# Substitutions in a nanobody directed at a Planctomycetia thioesterase

The surface that the nanobody covers on this Planctomycetia thioesterase is made up of β-strands, a short stretch of helix and the adjoining loops. It mixes aliphatic side chains with acidic and basic ones.

Target sequence: MGFEVDAGGIGEARVSLNCGSHLHNPMQRVHGGAIAALADAAMGIAFGRTLLDNEDFSTIEMKVNYLRPVKDGVITAEASVLERGLRIGFVECTIRNAKGKRVATGTCTCTVISN

Starting nanobody: QVQLVESGGGLVQAGGSLRLSCAASGSISSNFIMGWYRQAPGKQRELVAAILSNDKTDYADSVKGRFTLSRDNAKNTVYLQMNSLKPEDTAVYYCNVRRNGSYWGQGTQVTVSS

Predicted structure:
Amino acid sequence: MGFEVDAGGIGEARVSLNCGSHLHNPMQRVHGGAIAALADAAMGIAFGRTLLDNEDFSTIEMKVNYLRPVKDGVITAEASVLERGLRIGFVECTIRNAKGKRVATGTCTCTVISN
Amino acid sequence: QVQLVESGGGLVQAGGSLRLSCAASGSISSNFIMGWYRQAPGKQRELVAAILSNDKTDYADSVKGRFTLSRDNAKNTVYLQMNSLKPEDTAVYYCNVRRNGSYWGQGTQVTVSS
Repeated sequence: MGFEVDAGGIGEARVSLNCGSHLHNPMQRVHGGAIAALADAAMGIAFGRTLLDNEDFSTIEMKVNYLRPVKDGVITAEASVLERGLRIGFVECTIRNAKGKRVATGTCTCTVISN
Repeated sequence: QVQLVESGGGLVQAGGSLRLSCAASGSISSNFIMGWYRQAPGKQRELVAAILSNDKTDYADSVKGRFTLSRDNAKNTVYLQMNSLKPEDTAVYYCNVRRNGSYWGQGTQVTVSS
């Protein structure tokens, strides 16, 4: 999918995607699935950065709100873990275009798996 | 609802030390991420140090070995001990708490003179 991941701290992630025609739906706009994949990647990386060495995780639920169409250019997801419990975590994400406009938001619920 | 009380900033000579504290009140007994971010003029806010309720910690590379994050669970307080301070550490330092939301302190100025 061509995601670029910035260095980030615990419970954070910044992930970018350069959008072109290869991601377009028939309306010549970036497919909602690509936007959702970017959100999922950013939130997953943010949550993964909270794990202890003996832990893994799975995403239970994800919701994406599509707020503005995307045609081309770079979109950037910024994700932050809002809650990191023993078993359950909650993550939020905002996706912005190069002009700084919000094009989507996301949230997810993650479960911690101990090995 | 989380309320944050920050203290400990100020002016210090290069090589000196400061200790920042951030006390959180309200519903923050567990499942939190607490930490310190900083923002210098004209720069983006960056993570300095953070600690999870499971005691996992993270430090920016630029402060490792000089800054130490600790916490007092009974007081819901985190401390940032800043040693061997450098002029490039000059910034507004913000406390951040993430517990069913994200909450920020008002910021405290740290100024390190050469």

On the target, the strands contribute E12, R14 and S80 to R84, the helix R49 and T50, and the loops G9 to G11, L51, L52 and G85. Numbering is sequential along each chain and follows no antibody scheme. All structures and binding outcomes here are computed, and none has been measured. Each mutant is compared with the template, the best design up to that point.

## R to T at position 98

R98 lies in the binder's CDR3. Its contacts are unknown, because the starting design cannot be placed reliably on the target. With threonine here, predicted binding drops. The mutant's placement is also uncertain, so the loss has no structural explanation, and the template is unchanged.

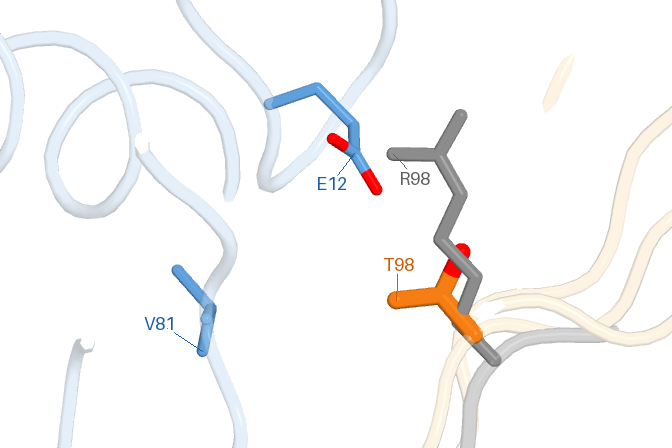
R to T at position 98 near target E12 and V81, with the old binder laid onto the new pose, the old side chain gray, the new one orange and target residues blue. These views use one predicted model apiece and draw its polar contacts as dashes; the text goes by what most predictions agree on, which may be fewer bonds.

## L to H at position 52

The binder's L52, in CDR2, likewise has no assignable partners. The histidine mutant should bind less tightly than the template. A polar ring may be a poor replacement for an aliphatic side chain, but neither complex is defined well enough to show this.

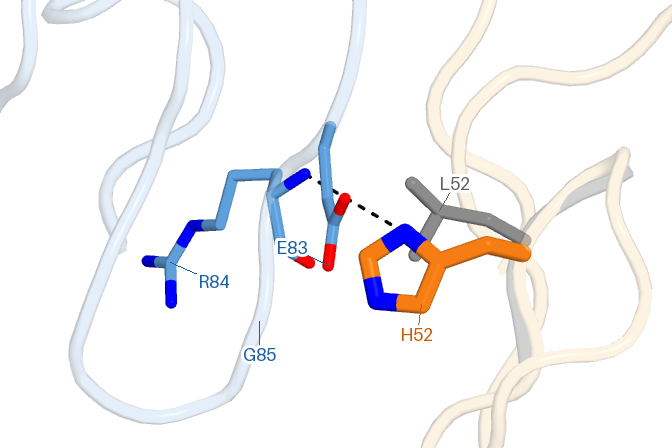
L to H at position 52 near target E83, R84 and G85, with the old binder laid onto the new pose.

## I to V at position 33

Valine shortens the binder's I33, a CDR1 residue with unresolved contacts, by one carbon. The substitution produces weaker predicted binding. The mutant has no dependable orientation either, leaving the cause open, and isoleucine stays.

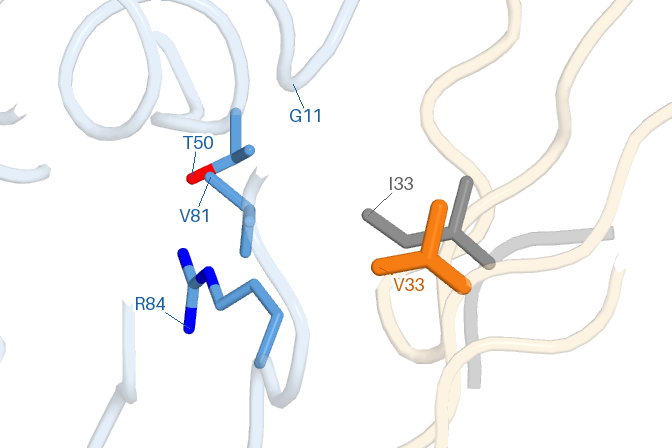
I to V at position 33, with target G11, T50, V81 and R84.

## N to G at position 100

This substitution removes the side chain of the binder's N100, in CDR3, whose partners are also undetermined. Computed affinity rises, and the mutant becomes the template.

The complex now has a defined arrangement. G100 forms a main-chain hydrogen bond with the backbone of target L82, and its backbone also bonds to target E83. Glycine's small size and flexibility probably let the loop lie close against this strand.

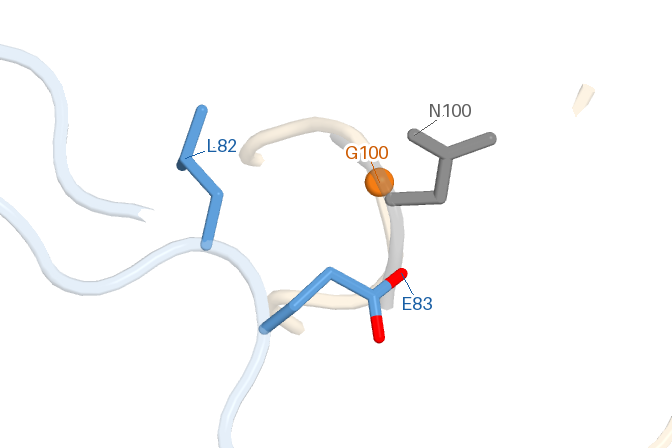
N to G at position 100, with target L82 and E83.

## G to R at position 100

Arginine replaces the binder glycine whose backbone bonds to target L82 and E83. Binding drops in the model, and the defined arrangement is lost. Although arginine could in principle pair with E83, both it and asparagine fare worse than glycine, suggesting that a close backbone approach matters more here.

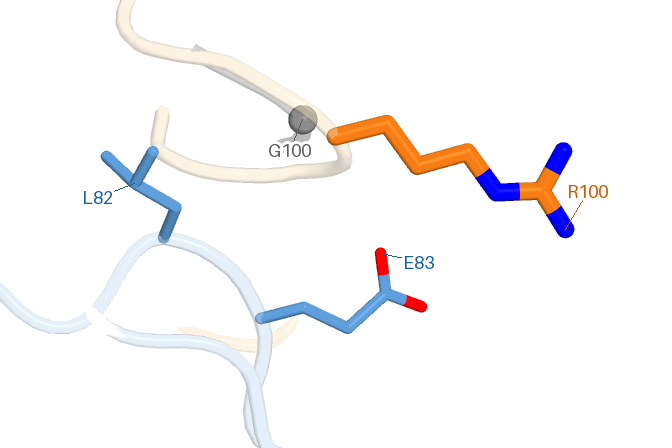
G to R at position 100, with target L82 and E83.

## N to V at position 31

The binder's N31, in CDR1, makes a backbone-to-backbone hydrogen bond with target R84 and rests against G85. The valine mutant is expected to bind less tightly than the template, and it cannot be positioned with confidence. Valine's β-branch may restrict the backbone shape needed to meet R84.

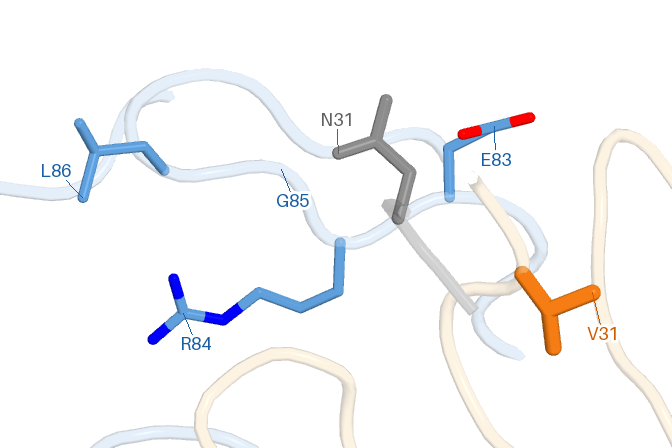
N to V at position 31 near target E83, R84, G85 and L86, with the mutant laid onto the template's pose.

## L to P at position 52

In the current template, the binder's L52 lies against target I10 and T50. Proline produces much weaker predicted binding and leaves no reliable complex. It probably gives up this nonpolar contact and may also distort CDR2. The earlier loss with histidine is consistent with a preference for leucine's shape and hydrophobicity.

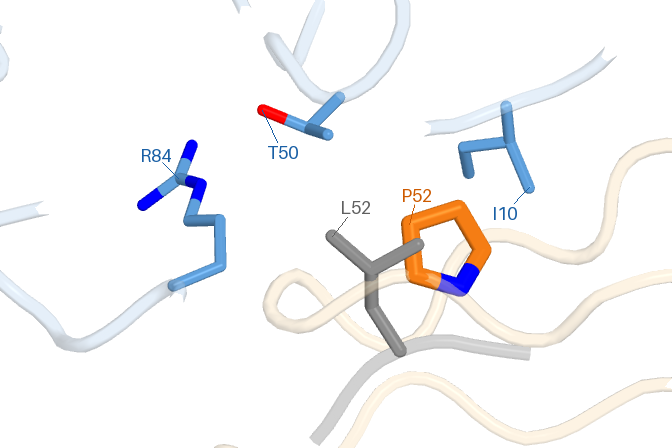
L to P at position 52 near target I10, T50 and R84, with the mutant laid onto the template's pose.

## N to G at position 31

Glycine replaces the binder asparagine that touches target G85 and bonds through its backbone to R84. Modelled affinity rises, and this substitution joins G100 in the template.

G31 keeps the R84 bond but loses the G85 contact, while binder K56 stops packing against target L51 and L52. The contacts therefore do not explain the gain. Glycine may allow a less strained loop, which would also fit the loss with valine.

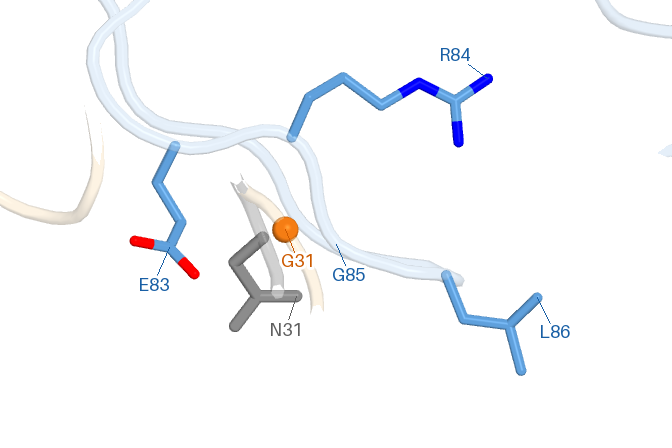
N to G at position 31, with target E83, R84, G85 and L86.

## I to R at position 33

The binder's I33 now makes a hydrophobic contact with target V81. With arginine in its place, predicted binding drops sharply and the placement becomes uncertain. A long, charged side chain is probably hard to accommodate against valine. Since shortening I33 was also unfavorable, the site appears to select for size as well as nonpolar character.

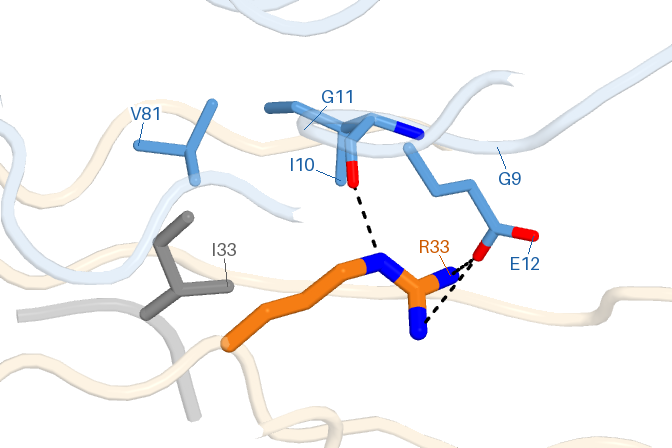
I to R at position 33, with target G9, I10, G11, E12 and V81.

## R to N at position 98

In this template, the binder's R98 forms a salt bridge with target E12, hydrogen bonds to S80 and the backbone of I10 and G11, and leans on L82. The asparagine mutant should bind far less tightly. No dependable complex emerges, plausibly because asparagine is neutral and too short to span these partners.

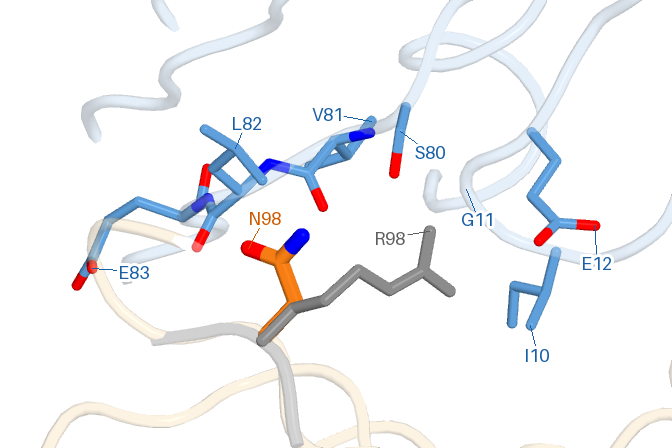
R to N at position 98 near target I10 to E12 and S80 to E83, with the mutant laid onto the template's pose.

## R to E at position 98

Glutamate reverses the charge of the binder arginine that links target I10, G11 and E12 with S80 and L82. This produces much weaker computed binding, with no settled orientation. A carboxylate cannot donate arginine's hydrogen bonds and would be expected to repel E12.

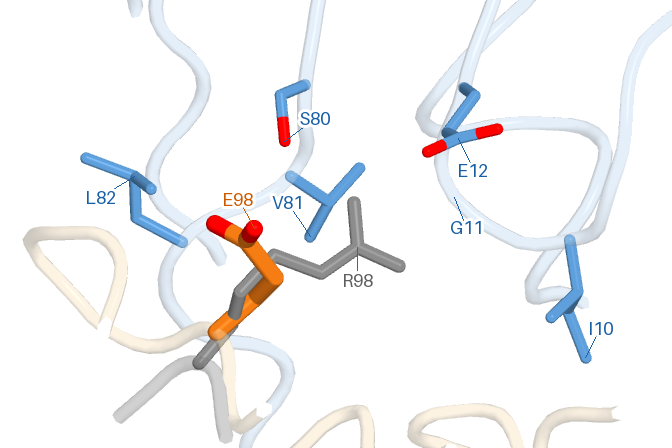
R to E at position 98 near target I10 to E12 and S80 to L82, with the mutant laid onto the template's pose.

## K to Q at position 56

The binder's K56, in CDR2, lies along target I10 and T50 and hydrogen bonds to the backbone of R49 and L51. For the glutamine mutant, predicted affinity falls steeply, and the complex is no longer well defined. Backbone carbonyls at the end of a helix often favor a positive group, which the shorter, neutral glutamine cannot supply.

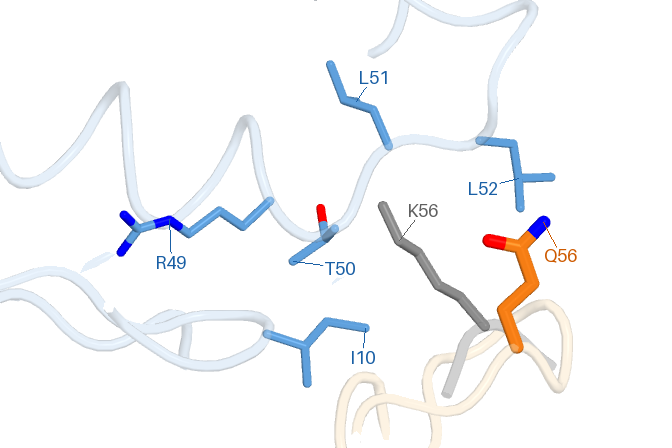
K to Q at position 56 near target I10 and R49 to L52, with the mutant laid onto the template's pose.

## K to Y at position 56

Tyrosine replaces the same binder lysine, which touches target I10 and T50 and reaches the R49 and L51 backbone. Binding drops markedly in the model, and the mutant's position is unresolved. Neither an amide nor an aromatic ring stands in for lysine, suggesting that the site needs a flexible chain with a charged tip.

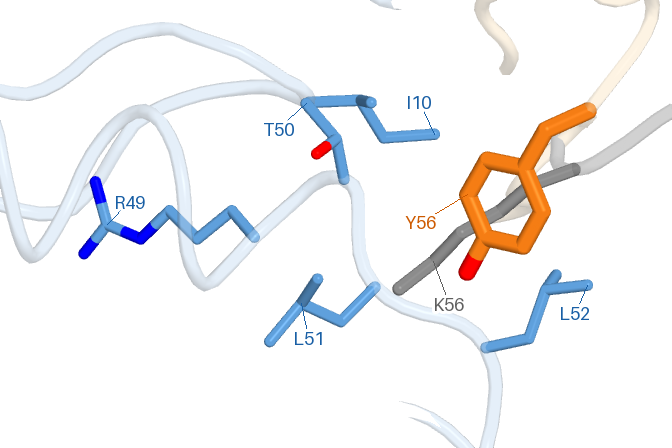
K to Y at position 56, with target I10, R49, T50, L51 and L52.

## G to V at position 101

The binder's G101, in CDR3, only grazes target L82. The valine mutant should bind about as well as the template, which keeps its glycine. V101 is just as marginal a contact, and binder K56 regains its packing against target L51 and L52 without evident benefit. This position probably lies at the rim of the interface, with room for a side chain.

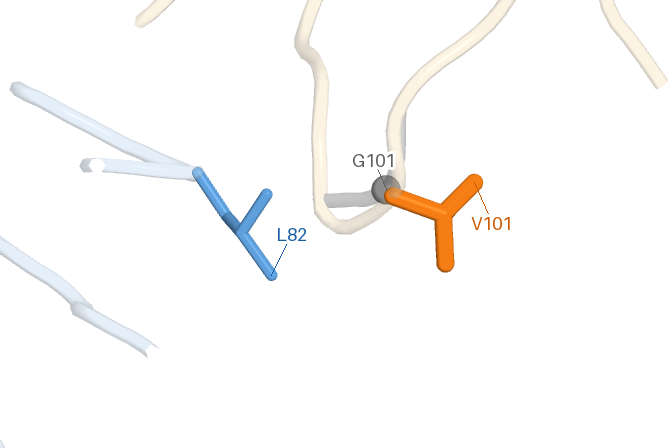
G to V at position 101, with target L82.

## R to Y at position 98

Tyrosine puts a ring in place of the binder arginine that pairs with target E12 and contacts I10, G11, S80 and L82. The substitution produces much weaker predicted binding and no trustworthy placement. Bulk alone seems insufficient, as tyrosine lacks the charge and spread of donors that a guanidinium group offers.

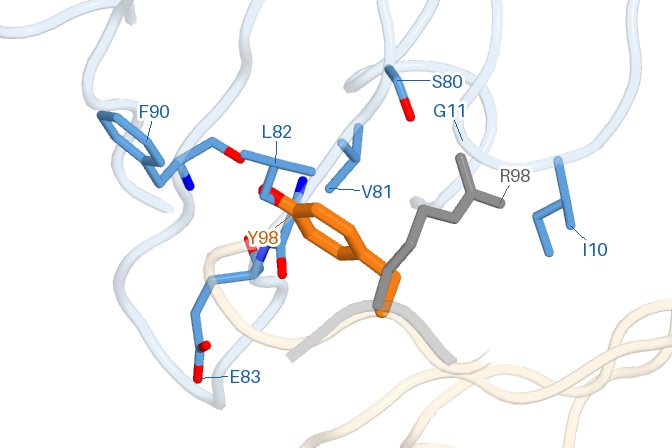
R to Y at position 98 near target I10, G11, S80 to E83 and F90, with the mutant laid onto the template's pose.

## R to G at position 98

Glycine removes the binder side chain that bridges target I10 to E12 and S80 to L82. Computed affinity falls steeply, and the orientation is again uncertain. Since glycine adds no bulk, the losses at this position probably reflect arginine's missing interactions more than clashes from its replacements.

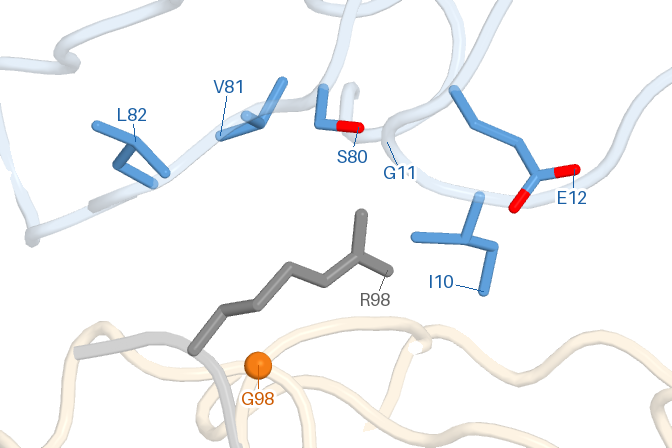
R to G at position 98, with target I10, G11, E12, S80, V81 and L82.

## G to Q at position 31

Glutamine restores a side chain to the binder's G31, whose backbone bonds to that of target R84. Modelled binding drops sharply, and the complex cannot be placed reliably. Glycine outperforms asparagine, valine and glutamine here, which points to limited room or a backbone conformation that glycine adopts most easily.

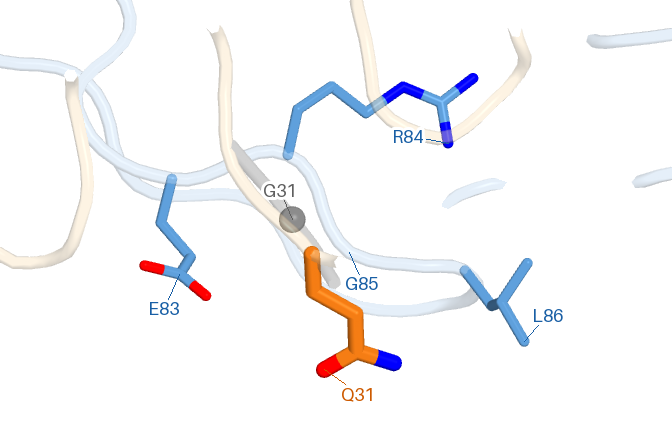
G to Q at position 31, with target E83, R84, G85 and L86.

## R to S at position 99

The binder's R99, in CDR3, lies against target E83 and forms a salt bridge with it, while its backbone bonds to that of L82. The serine mutant should bind far more tightly than the template, and it is carried forward.

S99 keeps the L82 bond but gives up the E83 contacts. E83 now accepts hydrogen bonds from binder S29 and the backbone of G31, and binder K56 packs against target L52. The arginine may have been keeping CDR1 away from E83, so that removing it lets both loops close around the glutamate.

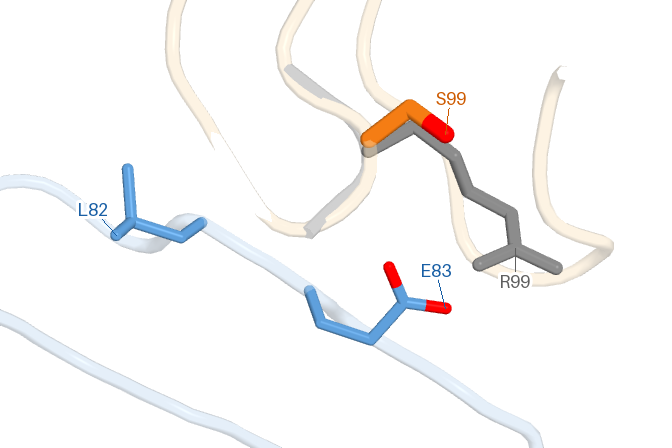
R to S at position 99, with target L82 and E83.

## The resulting design

The best design overall combines N to G at position 31, R to S at position 99 and N to G at position 100. Its predicted binding is far better than that of the starting nanobody, although the modelled interface is only moderately confident.

Final nanobody: QVQLVESGGGLVQAGGSLRLSCAASGSISSGFIMGWYRQAPGKQRELVAAILSNDKTDYADSVKGRFTLSRDNAKNTVYLQMNSLKPEDTAVYYCNVRSGGSYWGQGTQVTVSS

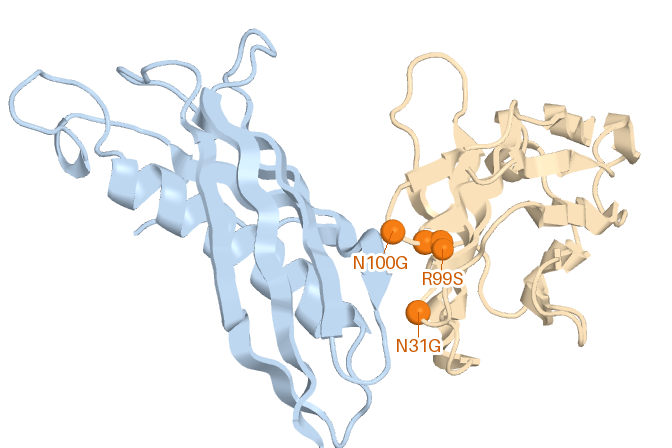
The whole final complex, with the target pale blue, the binder pale orange and the side chains that differ from the start shown as orange spheres.

## What the target wants from a binder

The predictions favor small residues where the binder's loops meet target L82 to R84. Glycine at 31, serine at 99 and glycine at 100 make backbone hydrogen bonds along this strand, and target E83 is engaged by binder S29, G31 and G100. The larger side chains tested at 31, 99 and 100 are best avoided, even one that forms a salt bridge with E83. Position 101 accepts glycine or valine.

Long, basic side chains are favored at binder positions 98 and 56, where every replacement tested lowers predicted affinity. In the final model, R98 bonds to target S80 and the G11 backbone and rests on L82, although its earlier salt bridge with E12 is absent. K56 bonds to the backbone of target R49 and L51 and lies against target I10 and L52.

Aliphatic residues are favored over the nonpolar patches, with binder I33 on target V81 and binder L52 on target I10 and T50. Valine or arginine at 33 and histidine or proline at 52 all weaken predicted binding. Binder Y37, Q44, L47 and D58 complete the modelled interface by contacting target E12, R14, G9 and I10, respectively, but their side-chain preferences remain untested.